# Tuning a minibinder against a plant NTF2 domain

Target, an NTF2 domain-containing protein from seed plants: MDPDTVAKAFVEHYYNMFDSNRAGLANLYQDASMLTFEGQKTQGSQNIVAKLTALPFHQCKHHITTVDCQPSGPAGGMLVFVSGNLQLAGEQHALKFSQMFHLMPTPQGSYYVYNDIFRLNYA

Starting binder, 74 residues: GPLPSLSPAEREEARREFREEFRLILKIILALGPTEGNLEEFRRRGRRAEREHYGLPPDNAAAELFAEVMAEAQ

The target site combines hydrophobic strand residues (F37, L88, L95, L120) with loops carrying E38, P56, F57, H93 and Y122. The binder's first helix lies across it, while its second reaches target E38, R119 and Y122.

All structures and effects on binding here are computed, not measured. Each round makes substitutions in the parent, the best binder so far, and is compared with it.

## Round 1: I29A and A31F

Should we expect I29A and A31F to boost binding?

Prediction: No, expect a decline.

In the parent, I29 grazes target Y122 and A31 rests against target P56. The variant has no reliable pose. Phenylalanine may crowd the proline, but neither substitution is tested alone.

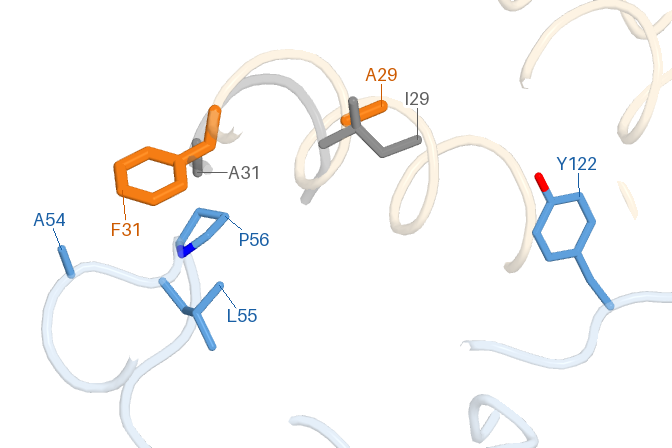
A31F and I29A near target P56 and Y122, with old side chains gray, new ones orange and target residues blue. Throughout, dashed lines are the polar contacts of just the one model drawn; the description keeps to bonds found in a majority of the models.

## Round 2: I25L and R45V

Do I25L and R45V damage binding?

Prediction: They don't; binding is about level, and the parent stays.

Leucine 25 keeps target Y122 but loses L120. Valine 45 trades arginine's salt bridge to target E38 and hydrogen bond to the L120 backbone for nonpolar contact with Y122 and A123. Binder I28 gains target L88 and L95, perhaps compensating.

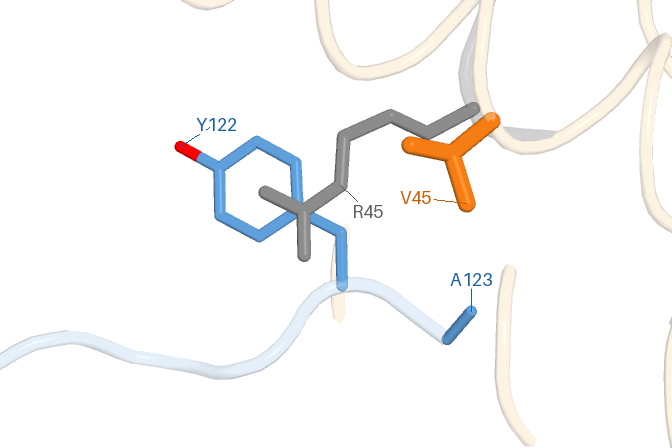
R45V beside target Y122 and A123, with the old binder overlaid on the new pose.

## Round 3: I25W, G33Q and R45Y

If we made I25W, G33Q and R45Y, would binding suffer?

Prediction: Yes, it would suffer.

The model cannot place this binder with confidence. Tryptophan may be too bulky beside target L120, glutamine may disturb the glycine loop that bonds to target Q40, and tyrosine cannot replace arginine's salt bridge. Any could be responsible.

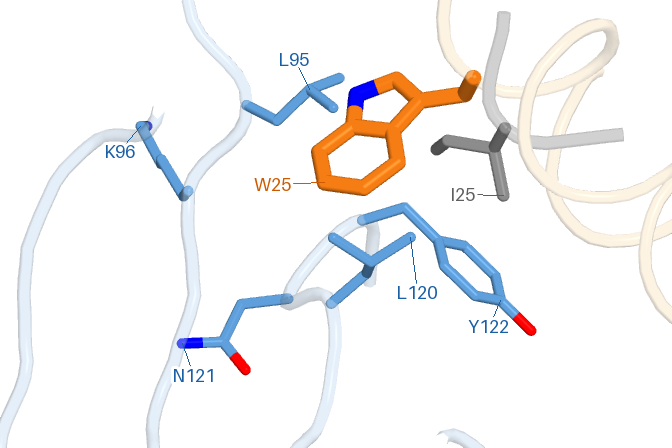
I25W near target L95, L120 and Y122.

## Round 4: I25Y

Is I25Y affinity-enhancing, affinity-reducing or affinity-neutral?

Prediction: Roughly neutral, so it is not kept.

Tyrosine preserves contact with target L120 and Y122 and adds a hydrogen bond to target E38. Binder E20 loses its bond to target H93 and binder A31 leaves target P56, which may cancel the gain.

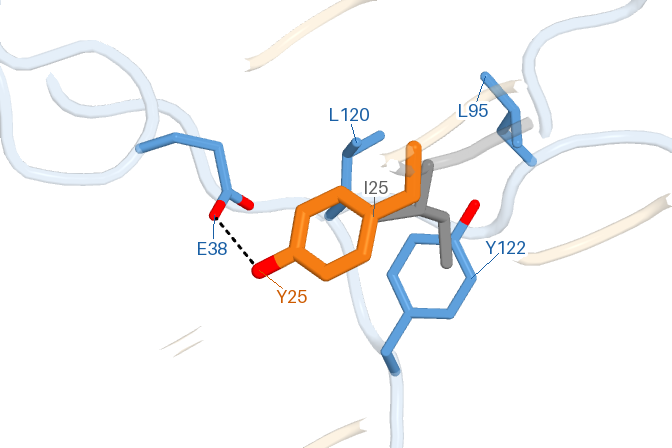
I25Y among target E38, L95, L120 and Y122.

## Round 5: I25M

Should we expect I25M to strengthen binding?

Prediction: Yes, a boost is likely, and this becomes the parent.

Methionine holds target L120 and Y122 and also reaches L95. Its flexible, unbranched chain plausibly suits this hydrophobic patch. Binder F18 takes over from F22 against target Y122, and binder I28 picks up target F37.

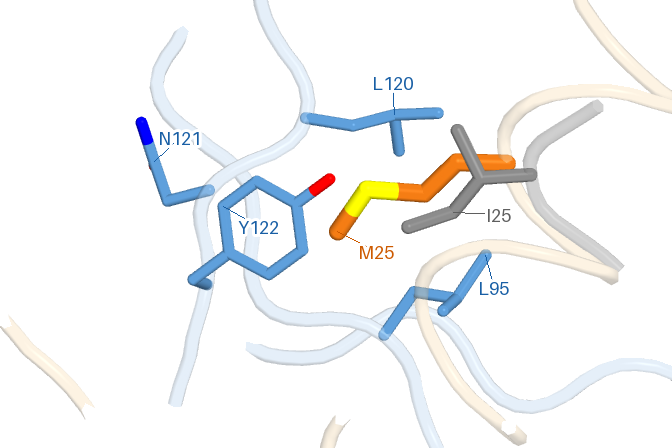
I25M against target L95, L120 and Y122.

## Round 6: E21L, M25N and I29V

Do E21L, M25N and I29V hurt binding?

Prediction: They do; binding weakens.

Leucine 21 still touches target H93 but cannot hydrogen-bond to it as glutamate did. Short, polar asparagine 25 keeps target L120 while losing L95 and Y122. Valine 29 retains target E38, so the first two substitutions are likelier culprits.

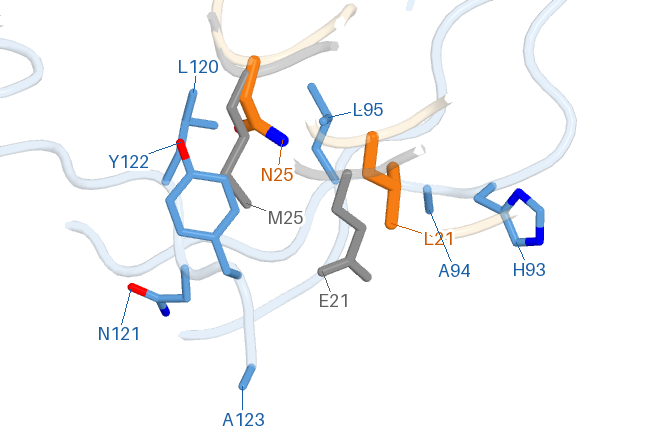
M25N and E21L near target H93, L95, L120 and Y122.

## Round 7: F18M, L24I and H53M

Would binding suffer with F18M, L24I and H53M?

Prediction: Yes, it would drop.

Methionine 18 gives up the ring's contact with target Y122, and isoleucine 24 loses target L88. Methionine 53 finds no lasting partner, whereas histidine engaged target Y122 and A123. Thinner coverage of the target's tail may contribute.

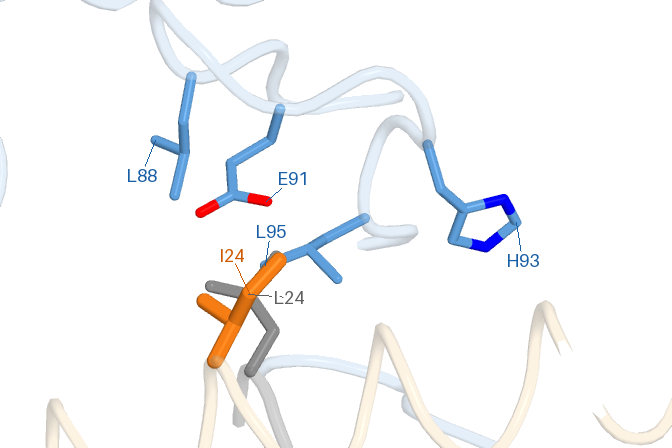
L24I near target L88, E91 and L95.

## Round 8: E21K and N38Q

Do E21K and N38Q enhance affinity, reduce it or leave it alone?

Prediction: They enhance it greatly, and both carry forward.

Lysine 21 loses glutamate's hydrogen bond to target H93 but lays its long chain against H93 and L95. Binder glutamine 38 keeps asparagine's bond to the target G39 backbone and adds one to Q40. Extra reach may help at either position.

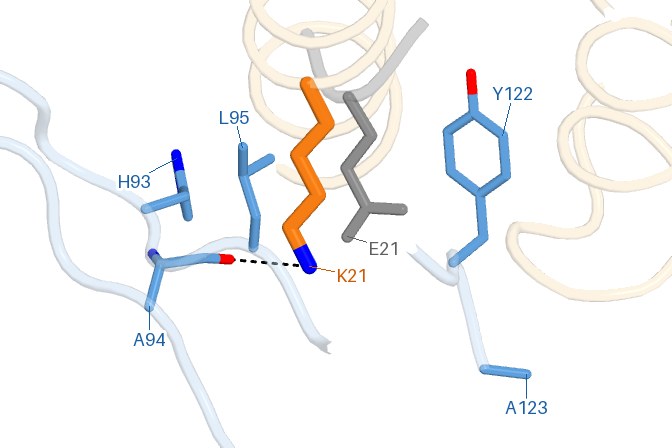
E21K beside target H93 and L95.

## Round 9: E17K and L32I

Are E17K and L32I likely to boost binding?

Prediction: No, expect a steep decline.

Lysine 17 touches target H93 as glutamate did, with the opposite charge. Isoleucine 32 keeps target F37 and Q40 but loses K51. Farther away, binder H53 loses its hydrogen bond to target Y122, and binder Y54 leaves that residue.

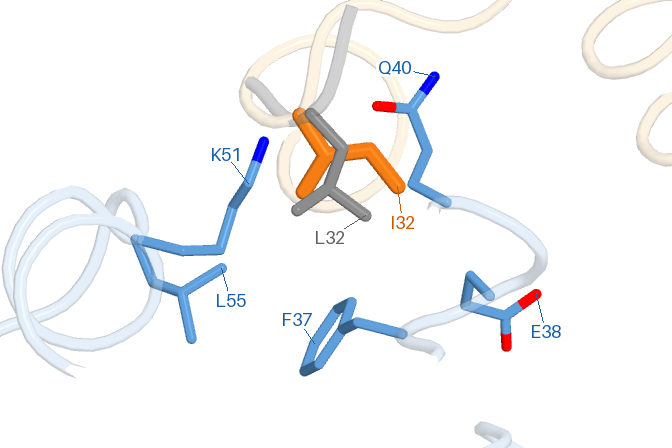
L32I near target F37, Q40 and K51.

## Round 10: E17R

Does E17R damage binding?

Prediction: It does, severely.

Arginine also touches target H93, and the same binder H53 and Y54 interactions disappear. Local contacts don't explain the drop. Positive charge at binder position 17 seems unwelcome, which could account for the previous round too.

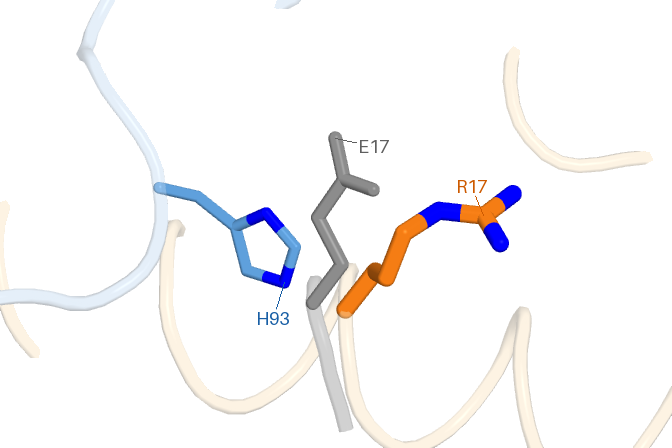
E17R beside target H93.

## Round 11: L24Q and H53V

If we made L24Q and H53V, would binding weaken?

Prediction: No, it would improve, giving a new parent.

Glutamine 24 keeps leucine's contacts with target E91 and L95, and its amide adds a hydrogen bond to the H93 backbone. Valine 53 exchanges histidine's bond to the target Y122 backbone for packing against Y122, still touching A123. Either could supply the gain.

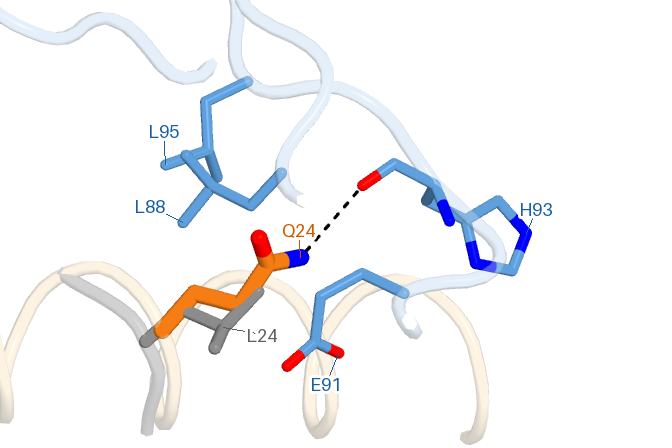
L24Q among target E91, H93 and L95.

## Round 12: M25L and I28Q

Are M25L and I28Q enhancing, reducing or neutral for affinity?

Prediction: Strongly reducing.

No dependable pose emerges. The parent's M25 covers target L95, L120 and Y122, and its I28 nestles among target F37, P56, F57 and L120. Leucine 25 was tolerated in round 2, so suspicion falls on putting polar glutamine into that oily cluster.

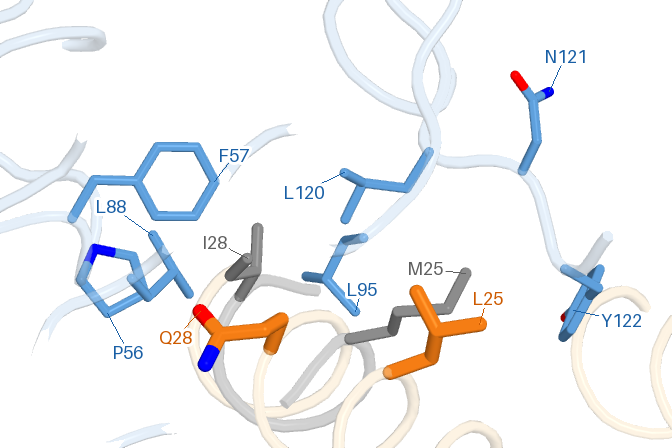
I28Q and M25L near target P56, F57, L95 and L120.

## Round 13: E17Y and E20L

Should we expect a boost from E17Y and E20L?

Prediction: No, expect a large decline.

Tyrosine 17 stays against target H93. Leucine 20 only brushes it, abandoning glutamate's hydrogen bonds to H93 and the Q92–H93 backbone. Binder K21 also leaves target H93 and L95. This loop appears to prefer polar partners.

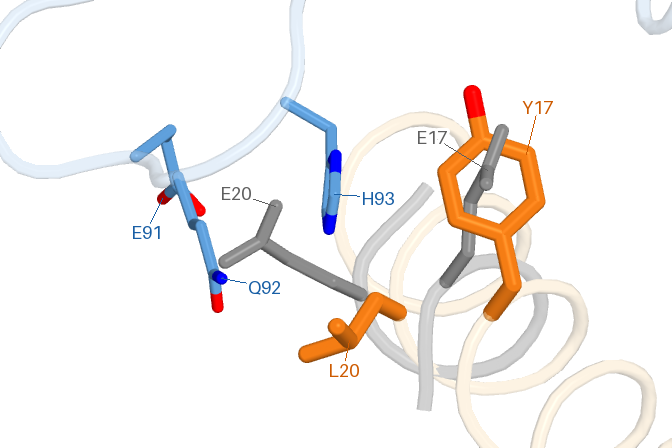
E20L and E17Y beside target E91, Q92 and H93.

## Round 14: E13A, R19A and G46N

Do E13A, R19A and G46N harm binding?

Prediction: They do; binding falls.

Alanine 13 forfeits a hydrogen bond to target H93, while position 19 has no stable contact either way. Asparagine 46 bonds to target Y122, which glycine only skimmed, but binder R45 loses its bond to the target L120 backbone. The losses may outweigh the addition.

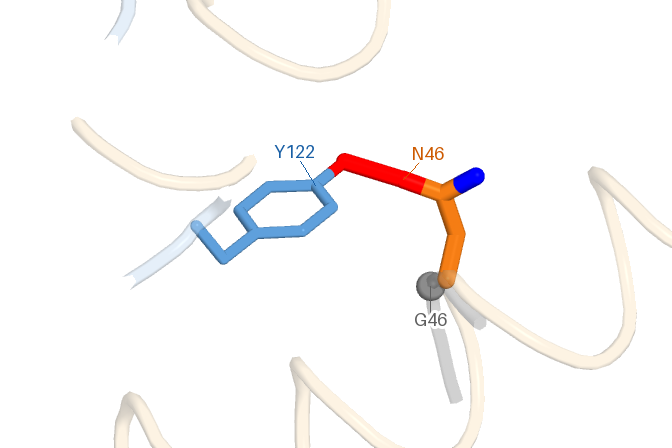
G46N beside target Y122.

## Round 15: F18G and K21R

Would F18G and K21R cost binding?

Prediction: Yes, heavily.

Glycine 18 replaces the ring's packing against target Y122 with a backbone hydrogen bond, and may loosen the helix. Arginine 21 retains target H93 and L95 and bonds to the A94 backbone, but binder E20 withdraws from target E91 and Q92.

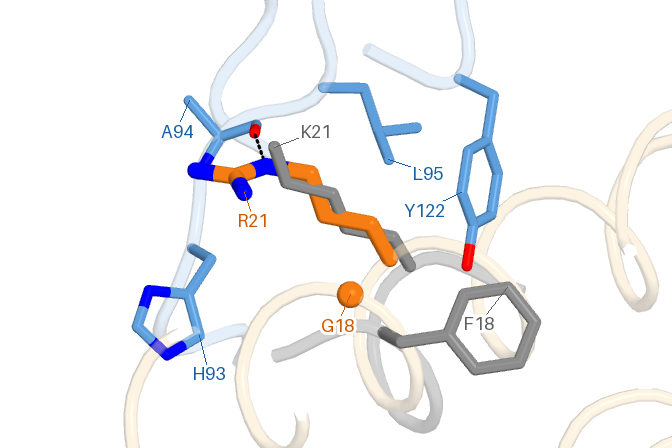
K21R and F18G near target H93, A94, L95 and Y122.

## Round 16: R16E, E20S and M25I

Do R16E, E20S and M25I raise affinity, lower it or neither?

Prediction: They raise it, and all carry forward.

Glutamate 16 hydrogen-bonds to target H93, where arginine had no consistent partner. Serine 20 sheds glutamate's hydrogen bonds but still touches H93, and removes a likely repulsion with target E91. Isoleucine 25 now matches methionine's contacts, including target L95. Their separate contributions are unknown.

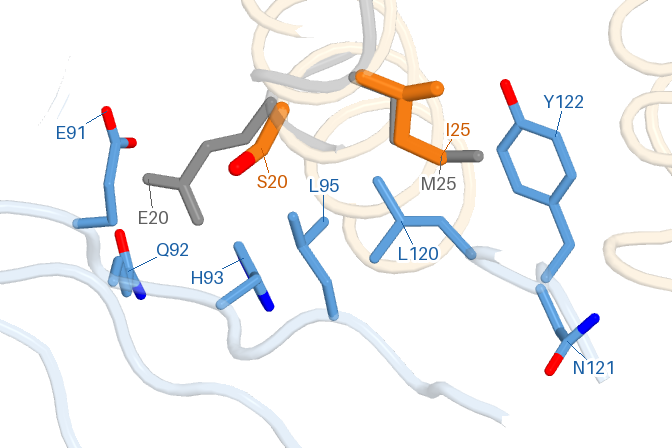
M25I and E20S near target E91, H93, L95 and L120.

## Round 17: I28V and L32I

Should we expect I28V and L32I to improve binding?

Prediction: No, expect little change, so the parent stands.

Valine 28 loses target P56 but holds F37, F57 and L120. Isoleucine 32 loses target K51, keeps F37 and Q40, and adds a backbone hydrogen bond to Q40. Both remain hydrophobic, probably explaining the tolerance.

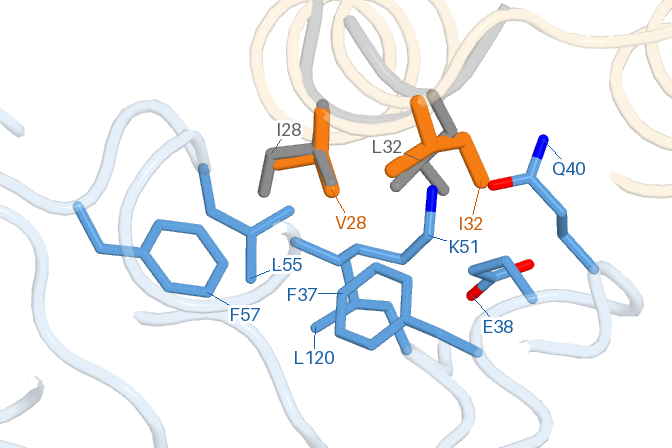
I28V and L32I near target F37, Q40, F57 and L120.

## The final design

The best design comes from round 16: GPLPSLSPAEREEAREEFRSKFRQILKIILALGPTEGQLEEFRRRGRRAEREVYGLPPDNAAAELFAEVMAEAQ

It carries R16E, E20S, E21K, L24Q, N38Q and H53V, with position 25 back at isoleucine. Its modelled interface is confident, and its predicted binding is far better than the starting binder's.

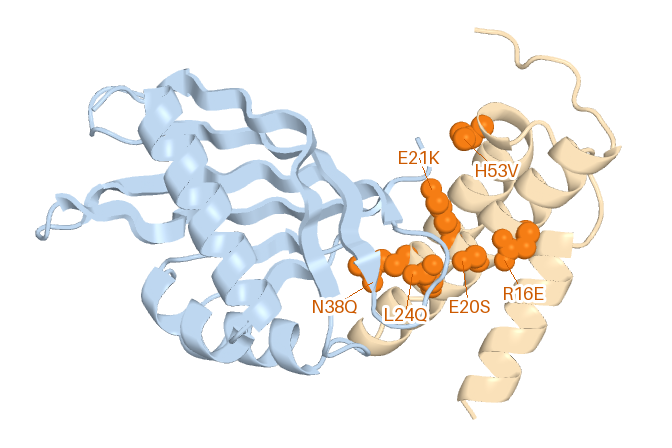
The final complex, target pale blue and binder pale orange, with side chains that differ from the start as orange spheres.

## What this target wants

The predictions favor a hydrophobic center: methionine or isoleucine at binder position 25 against target L95, L120 and Y122, and branched nonpolar residues at 28 and 32 around target F37. Binder F18, V53 and Y54 cover target Y122.

Around target H93, they favor polar side chains: binder E16, E17, S20, K21 and Q24. Binder Q38 hydrogen-bonds to target Q40, and binder E41 and R45 pair with target R119 and E38, though R45 seems replaceable.

The clearest thing to avoid is positive charge at binder position 17. Combined substitutions also warn, less directly, against polar residues at 25 or 28, losing the ring at 18, leucine at 20, and added bulk at 31.